Q: The target is enamine/imine deaminase: MSNRINISSGSEWEPKIGYSRAVRIGNQVAVSGTTAPGETLNDQTRAALDTIKAALEEAGASLGDVIRTRMYLRDMSQWEQAALAHGEVFGDIRPATTILEVSSLIDPALLIEIEADAVLS

The starting nanobody is: QVQLVESGGGLVQAGDSLRLACAASGITDKNYNSGWFRQAPGKEREYIARILGYDGKTYYADSVKGRYTISRDNAKNTAYLQMNSLKPEDTANYYCAAYVYSDYGFSGAYTVYWGQGTQVTVSS

The two are predicted to dock like this:
């Protein structure tokens, strides 16, 4: 049986609602939906991706292992800001990517939430 | 502003011990996580250890398990890395990290802050 590693953010909400920052089983890593503060969608996207990078590293993975990203936007008319920030990080990695518009995130100041899946070789 | 300052690095011989410290300032919520990473010249940054702010649980990379111990003094807002039985392959720049939960923490968001690093050199 492959080892299971639950990476914790340290948030008190993790035990209350039963989630983890990331979960690794064997060579697969799932990183939870991630938001970050920032003035613009580009700023929030870059900061969220940096947070995802740190979570992957704690799981023994890297951005190069990412095969899937999903970006959930508050406002699809701004999609290019998120897409360009994503491209700066993943330009050579090119994961399978989804961009969707959602009616809300947990707080009105949040413009994007990002999740990622990784597979180590 | 959040600042992390590492100290305690230096030149030692194989088999020696060192204790690194990471003093954090500018963090209002004490439930942040602390971590240590290292980077040798020409290599990718490697995760070493972390300690969770919420419950104090510790985690270690396999490469250092049994030799390194992470701890934290919440009163001094300082994380420590005790490194024992050092080997030449442990030579690297050691960075501390703070994972500070944002005001939107319910969504799992946090910001990662990095120190500037402290060099550890282990000679044969």
């Amino acid at each position: 049986m492959s080892n299971r590693i639950n990476i914790s953010s340290g948030s008190e909400w993790e035990p209350k609602i039963g989630y983890s920052r990331a979960v690794r089983i064997g060579n697969q890593v799932a990183v939870s939906g991630t938001t970050a503060p920032g003035e613009t969608l580009n700023d929030q996207t870059r900061a969220a991706l940096d947070t995802i990078k740190a979570a992957l590293e704690e799981a023994g993975a890297s951005l190069g292992d990412v095969i899937r990203t999903r970006m959930y936007l508050r406002d699809m008319s701004q999609w290019e800001q998120a897409a360009l920030a994503h491209g700066e990080v993943f330009g050579d990695i090119r994961p399978a990517t989804t961009i969707l518009e959602v009616s809300s995130l947990i707080d009105p100041a949040l413009l994007i939430e990002i999740e990622a899946d990784a597979v180590l070789s | 502003q959040v600042q992390l300052v590492e100290s305690g690095g230096g030149l030692v011989q194989a088999g020696d011990s060192l204790r690194l410290a990471c003093a954090a300032s500018g963090i209002t919520d004490k439930n942040y996580n602390s971590g240590w990473f290292r980077q040798a010249p020409g290599k990718e940054r490697e995760y070493i250890a972390r300690i969770l702010g919420y419950d104090g649980k510790t985690y270690y990379a396999d490469s250092v398990k049994g030799r390194y111990t992470i701890s934290r003094d919440n009163a001094k807002n300082t994380a420590y890395l005790q490194m024992n039985s050092l080997k030449p392959e442990d030579t690297a720049n050691y960075y501390c990290a703070a994972y500070v939960y944002s005001d939107y923490g319910f969504s799992g968001a946090y910001t990662v802050y990095w120190g500037q690093g402290t060099q550890v050199t282990v000679s044969s």

Every structure and binding outcome discussed here is a computational prediction, not a measurement.

What does the binder change L52→Y do in the first round?

A: It makes binding less likely, by the model. The binder's L52, in CDR2, only grazes target S8, and with tyrosine there the complex cannot be placed reliably, so there are no new contacts to interpret. The starting design remains the reference, the design each change is made on and compared with.

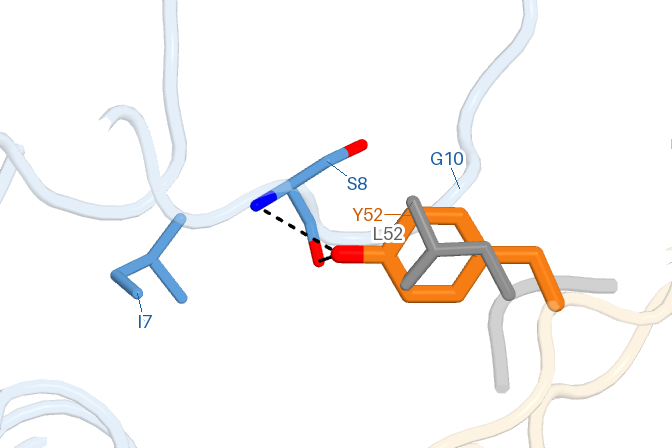
L52→Y near target I7, S8 and G10, with the old side chain in gray, the new one in orange and the target's residues in blue. These views use one predicted model apiece and draw its polar contacts as dashes; the discussion ignores those that don't recur across predictions.

Q: What about R50→K, also in CDR2?

A: This design is far more likely to bind, by the model, and becomes the reference. Lysine keeps arginine's packing and salt bridge with target E58 and adds a hydrogen bond to the backbone of target S8. Elsewhere, binder Y110 stops resting against target S9 and R21. The slimmer cation may fit better here, though that is an inference.

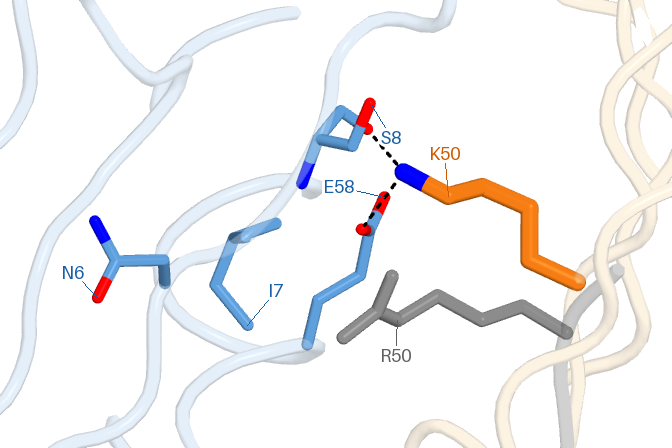
R50→K beside target N6, I7, S8 and E58.

Q: With K50 in place, how does L52→F fare?

A: The model finds it less likely to bind, so leucine stays. Leucine lies against target G10, while phenylalanine covers S8, S9 and G10. However, binder Y54 loses its packing with target E12, and binder V112 with target T51. The wider contact may come at the expense of fit elsewhere.

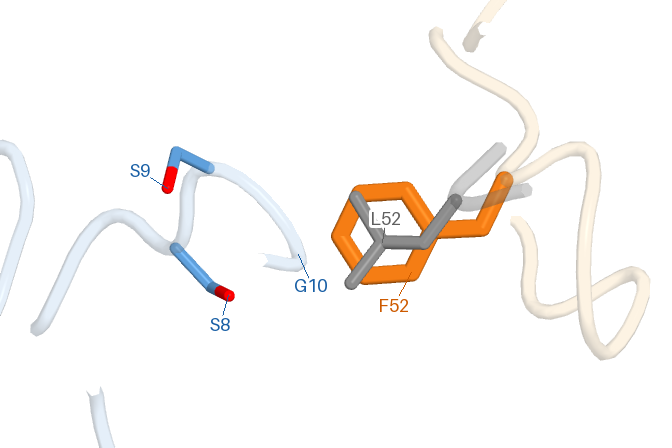
L52→F next to target S8, S9 and G10.

Q: And Y54→D together with Y99→H?

A: The pair lowers the predicted likelihood of binding and is dropped. In CDR2, Y54 rests on target E12, whereas aspartate only brushes target G10. In CDR3, Y99 hydrogen-bonds to target E58, which histidine hardly reaches. Both replacements are shorter, and aspartate may also be repelled by E12, but their effects cannot be separated.

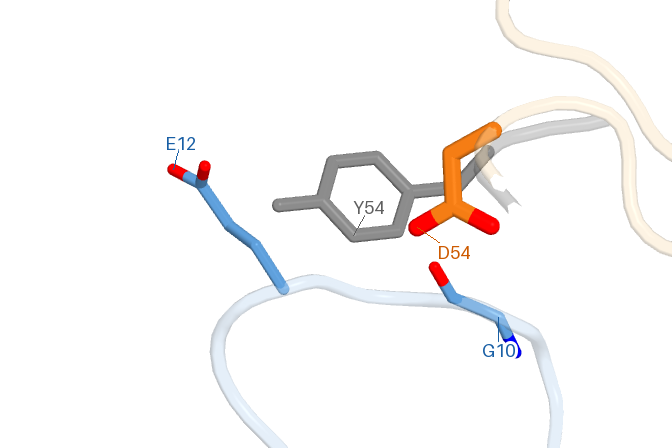
Y54→D with target G10 and E12.

Q: What happens when L52→F is combined with Y101→I?

A: Binding is less likely, by the model, and neither change is kept. Phenylalanine again extends from target G10 across S8 and S9. In CDR3, Y101 hydrogen-bonds to the backbone of target S9 and S11, while isoleucine, with no polar group, only skims that loop. Losing those bonds may hurt, but L52→F is already unfavorable alone.

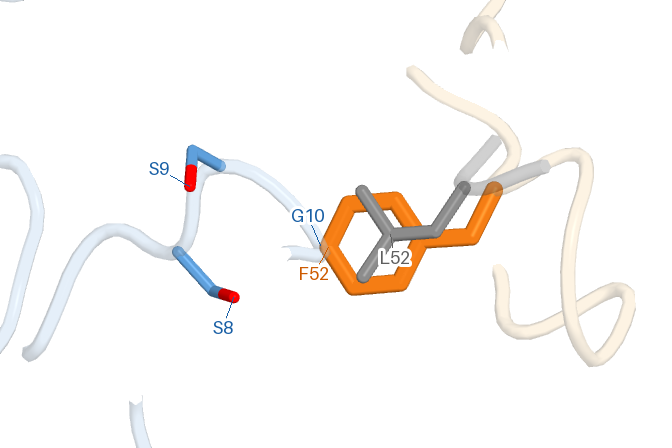
L52→F in the paired variant, alongside target S8, S9 and G10.

Q: What does Y104→S do in CDR3?

A: The modelled chance of binding is about the same, and the reference stands. Tyrosine lies against target D107, A109 and L110, while serine has no lasting contact. Other contacts rearrange: the backbone of binder G105 gains a hydrogen bond to target S11, for example, and binder W114 loses its bond to target D50. Gains and losses may roughly cancel.

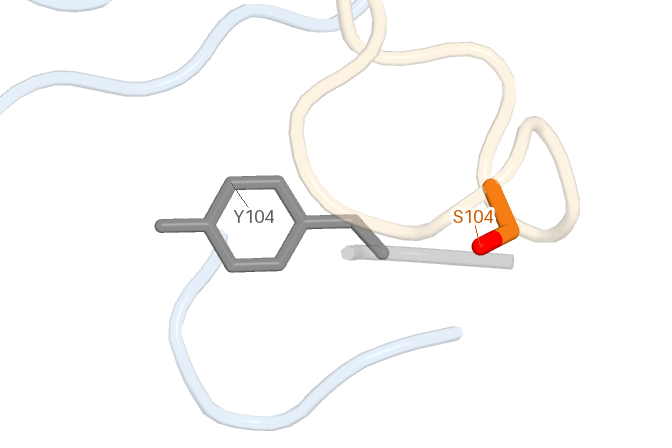
Y104→S, with the old binder overlaid on the new pose and no target residue near enough to draw.

Q: And T111→S, further along that loop?

A: It is about as likely to bind, by the model, so threonine stays. Either residue makes only glancing contact with target P37, suggesting that threonine's extra methyl group does little here.

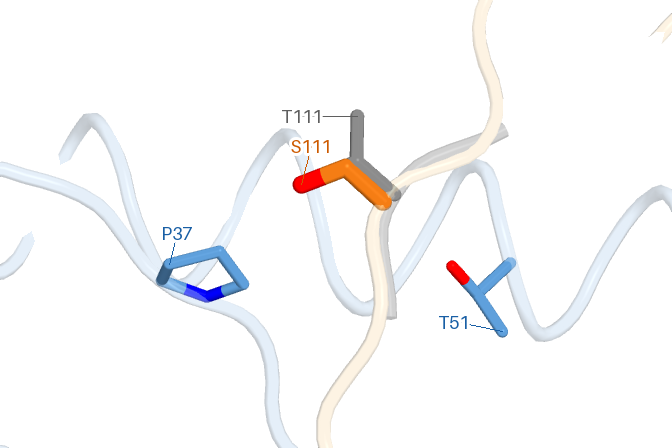
T111→S near target P37 and T51.

Q: How about N33→Y in CDR1 with S102→K in CDR3?

A: The model makes this design far less likely to bind, and it is set aside. In the reference, N33 hydrogen-bonds to the backbone of target S9, and S102 sits against target P37. The variant has no dependable bound arrangement. Both new side chains are much larger, so crowding is plausible, but either or both could be responsible.

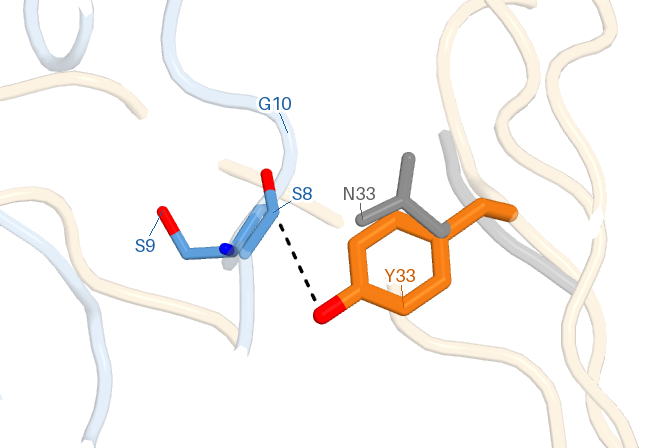
N33→Y by target S8, S9 and G10.

Q: What comes of F106→W in CDR3?

A: The predicted likelihood of binding hardly moves, and phenylalanine is retained. F106 nestles against the hydrophobic target residues W13, I17 and I106, and its backbone hydrogen-bonds to target Y19. Tryptophan preserves all this and also leans on Y19. The patch seems to accept a larger ring without rewarding it.

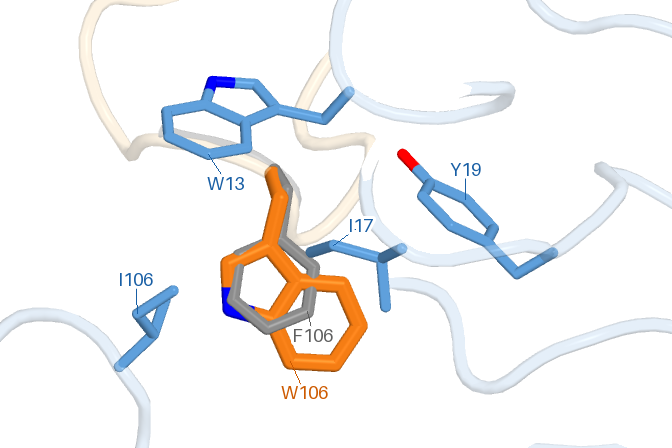
F106→W among target W13, I17, Y19 and I106.

Q: What about K50→R with Y104→F?

A: Binding becomes far less likely, by the model, so the reference holds. Arginine makes the same contacts with target S8 and E58 as lysine. Phenylalanine keeps target D107 and L110 and trades target A109 for P37, while binder W114 loses its hydrogen bond to target D50. These contacts do not explain so large a drop. The earlier R50→K round points toward arginine, but Y104→F is not tested alone.

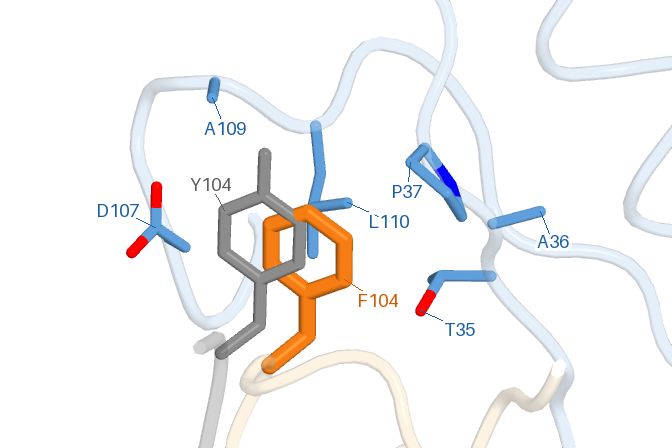
Y104→F with nearby target residues, including P37, D107, A109 and L110.

Q: And K50→Y with F106→I?

A: This pair is far less likely to bind, by the model, and is not carried forward. No trustworthy pose emerges. Tyrosine lacks the charge for K50's salt bridge with target E58, and isoleucine removes the ring that meets target W13, I17 and I106. The lost charge is a reasonable suspect, though this round does not isolate it.

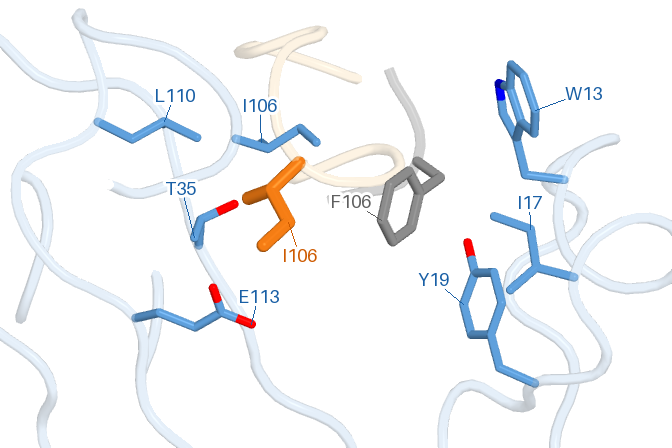
F106→I, with the variant overlaid on the earlier design's pose, near target residues including W13, I17, Y19 and I106.

Q: What does Y110→S do in CDR3?

A: It leaves the design far less likely to bind in the prediction, so it is rejected. Y110 lies against target T51 and hydrogen-bonds to it through its own backbone. With serine, the model cannot settle on a complex. Serine could still form a backbone bond, so the problem may be that its side chain is too short to engage the target.

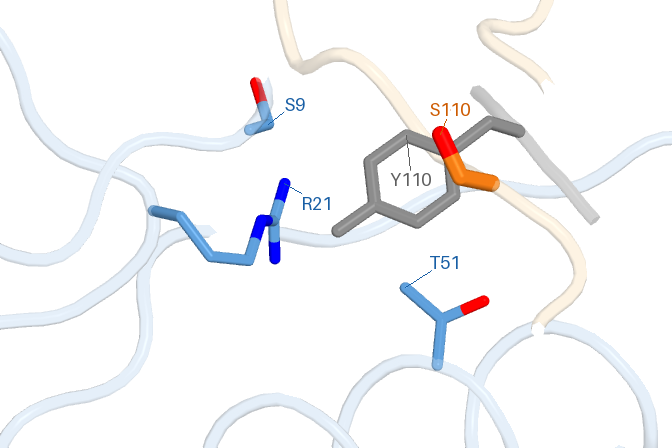
Y110→S near target S9, R21 and T51.

Q: How does F106→V compare with the reference?

A: The two are about equally likely to bind, by the model, and F106 stays. Valine keeps contact with target W13 and I106 but gives up I17 and the backbone hydrogen bond to Y19. A smaller hydrophobic side chain appears to be enough.

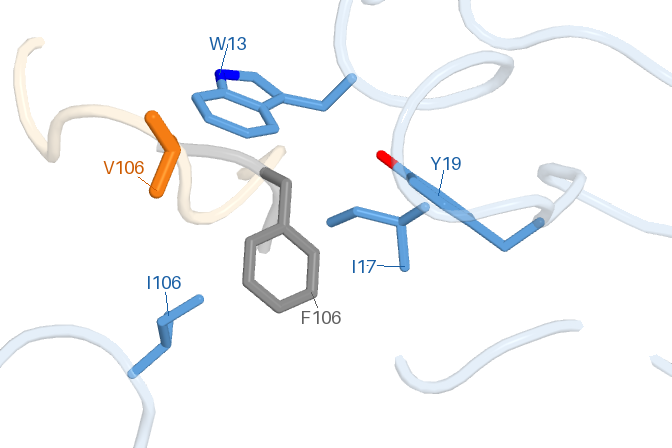
F106→V among target W13, I17, Y19 and I106.

Q: What about S107→V with Y110→E, both in CDR3?

A: Together they make binding more likely, by the model, and this design becomes the reference. S107 sits against target I106, which valine only brushes. Glutamate keeps tyrosine's packing and backbone hydrogen bond with target T51 and adds a salt bridge to target R21. Its negative charge, with more reach than serine, plausibly suits that arginine, although neither change is tested alone.

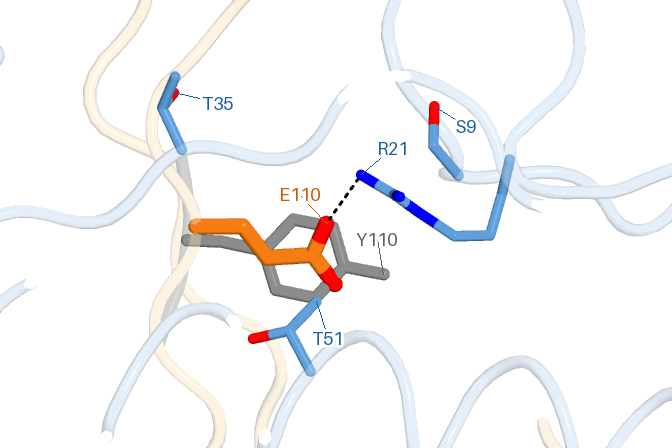
Y110→E with target S9, R21, T35 and T51.

Q: On that reference, what does F106→Y do?

A: The computed likelihood of binding is essentially unchanged, so phenylalanine remains. Tyrosine only grazes target W13, losing phenylalanine's close packing with W13, I17 and I106 and the backbone bond to Y19. Meanwhile binder V107 comes against target W13 and binder S102 against target P37, which may compensate.

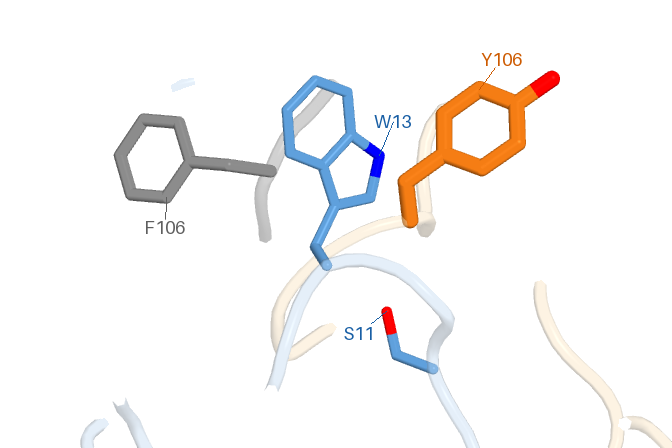
F106→Y near target S11 and W13, with the old binder overlaid on the new pose.

Q: And L52→Y on the same reference?

A: Here it is more likely to bind, by the model, and is kept. Where leucine meets only target G10, tyrosine lies along S8, S9 and G10 and hydrogen-bonds to the S8 backbone, which phenylalanine's side chain cannot do. Binder Y101 gains a bond to the backbone of target S11, and binder V112 takes over from E110 at target T51. The same change is unfavorable in the starting design, so its benefit appears to depend on one or more of K50, V107 and E110.

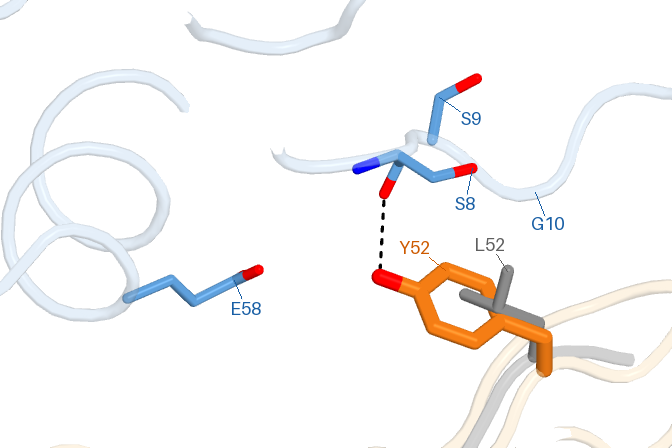
L52→Y beside target S8, S9, G10 and E58.

Q: Which design comes out best overall?

A: The one carrying R50→K, L52→Y, S107→V and Y110→E. By the model, it is far more likely to bind than the start, and its interface is predicted with confidence.

Its sequence is: QVQLVESGGGLVQAGDSLRLACAASGITDKNYNSGWFRQAPGKEREYIAKIYGYDGKTYYADSVKGRYTISRDNAKNTAYLQMNSLKPEDTANYYCAAYVYSDYGFVGAETVYWGQGTQVTVSS

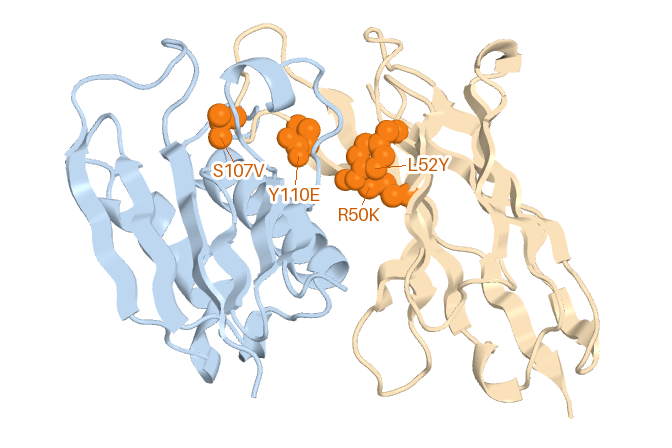
The whole final complex, with the target in pale blue, the binder in pale orange and the side chains that differ from the start as orange spheres.

Q: What does this target want from a binder?

A: The predictions favor matched charges and hydrogen bonds to exposed backbone. The target's acidic E57 and E58 pair with binder R45 and K50, with lysine preferred to arginine at 50 and Y99 also bonding to E58. Target R21 pairs with glutamate at binder 110, favored in company with V107. The target's S8 to E12 loop is met by binder N33, Y54 and Y101, and by Y52 once the other kept changes are present.

At binder 106, phenylalanine, tryptophan, valine and tyrosine fare alike near the target's hydrophobic patch, and positions 104 and 111 tolerate serine. The predictions argue against serine at 110 and phenylalanine at 52. From paired changes only, they also caution against removing the charge at 50, enlarging 33 and 102, or replacing the tyrosines at 54, 99 and 101 with shorter side chains.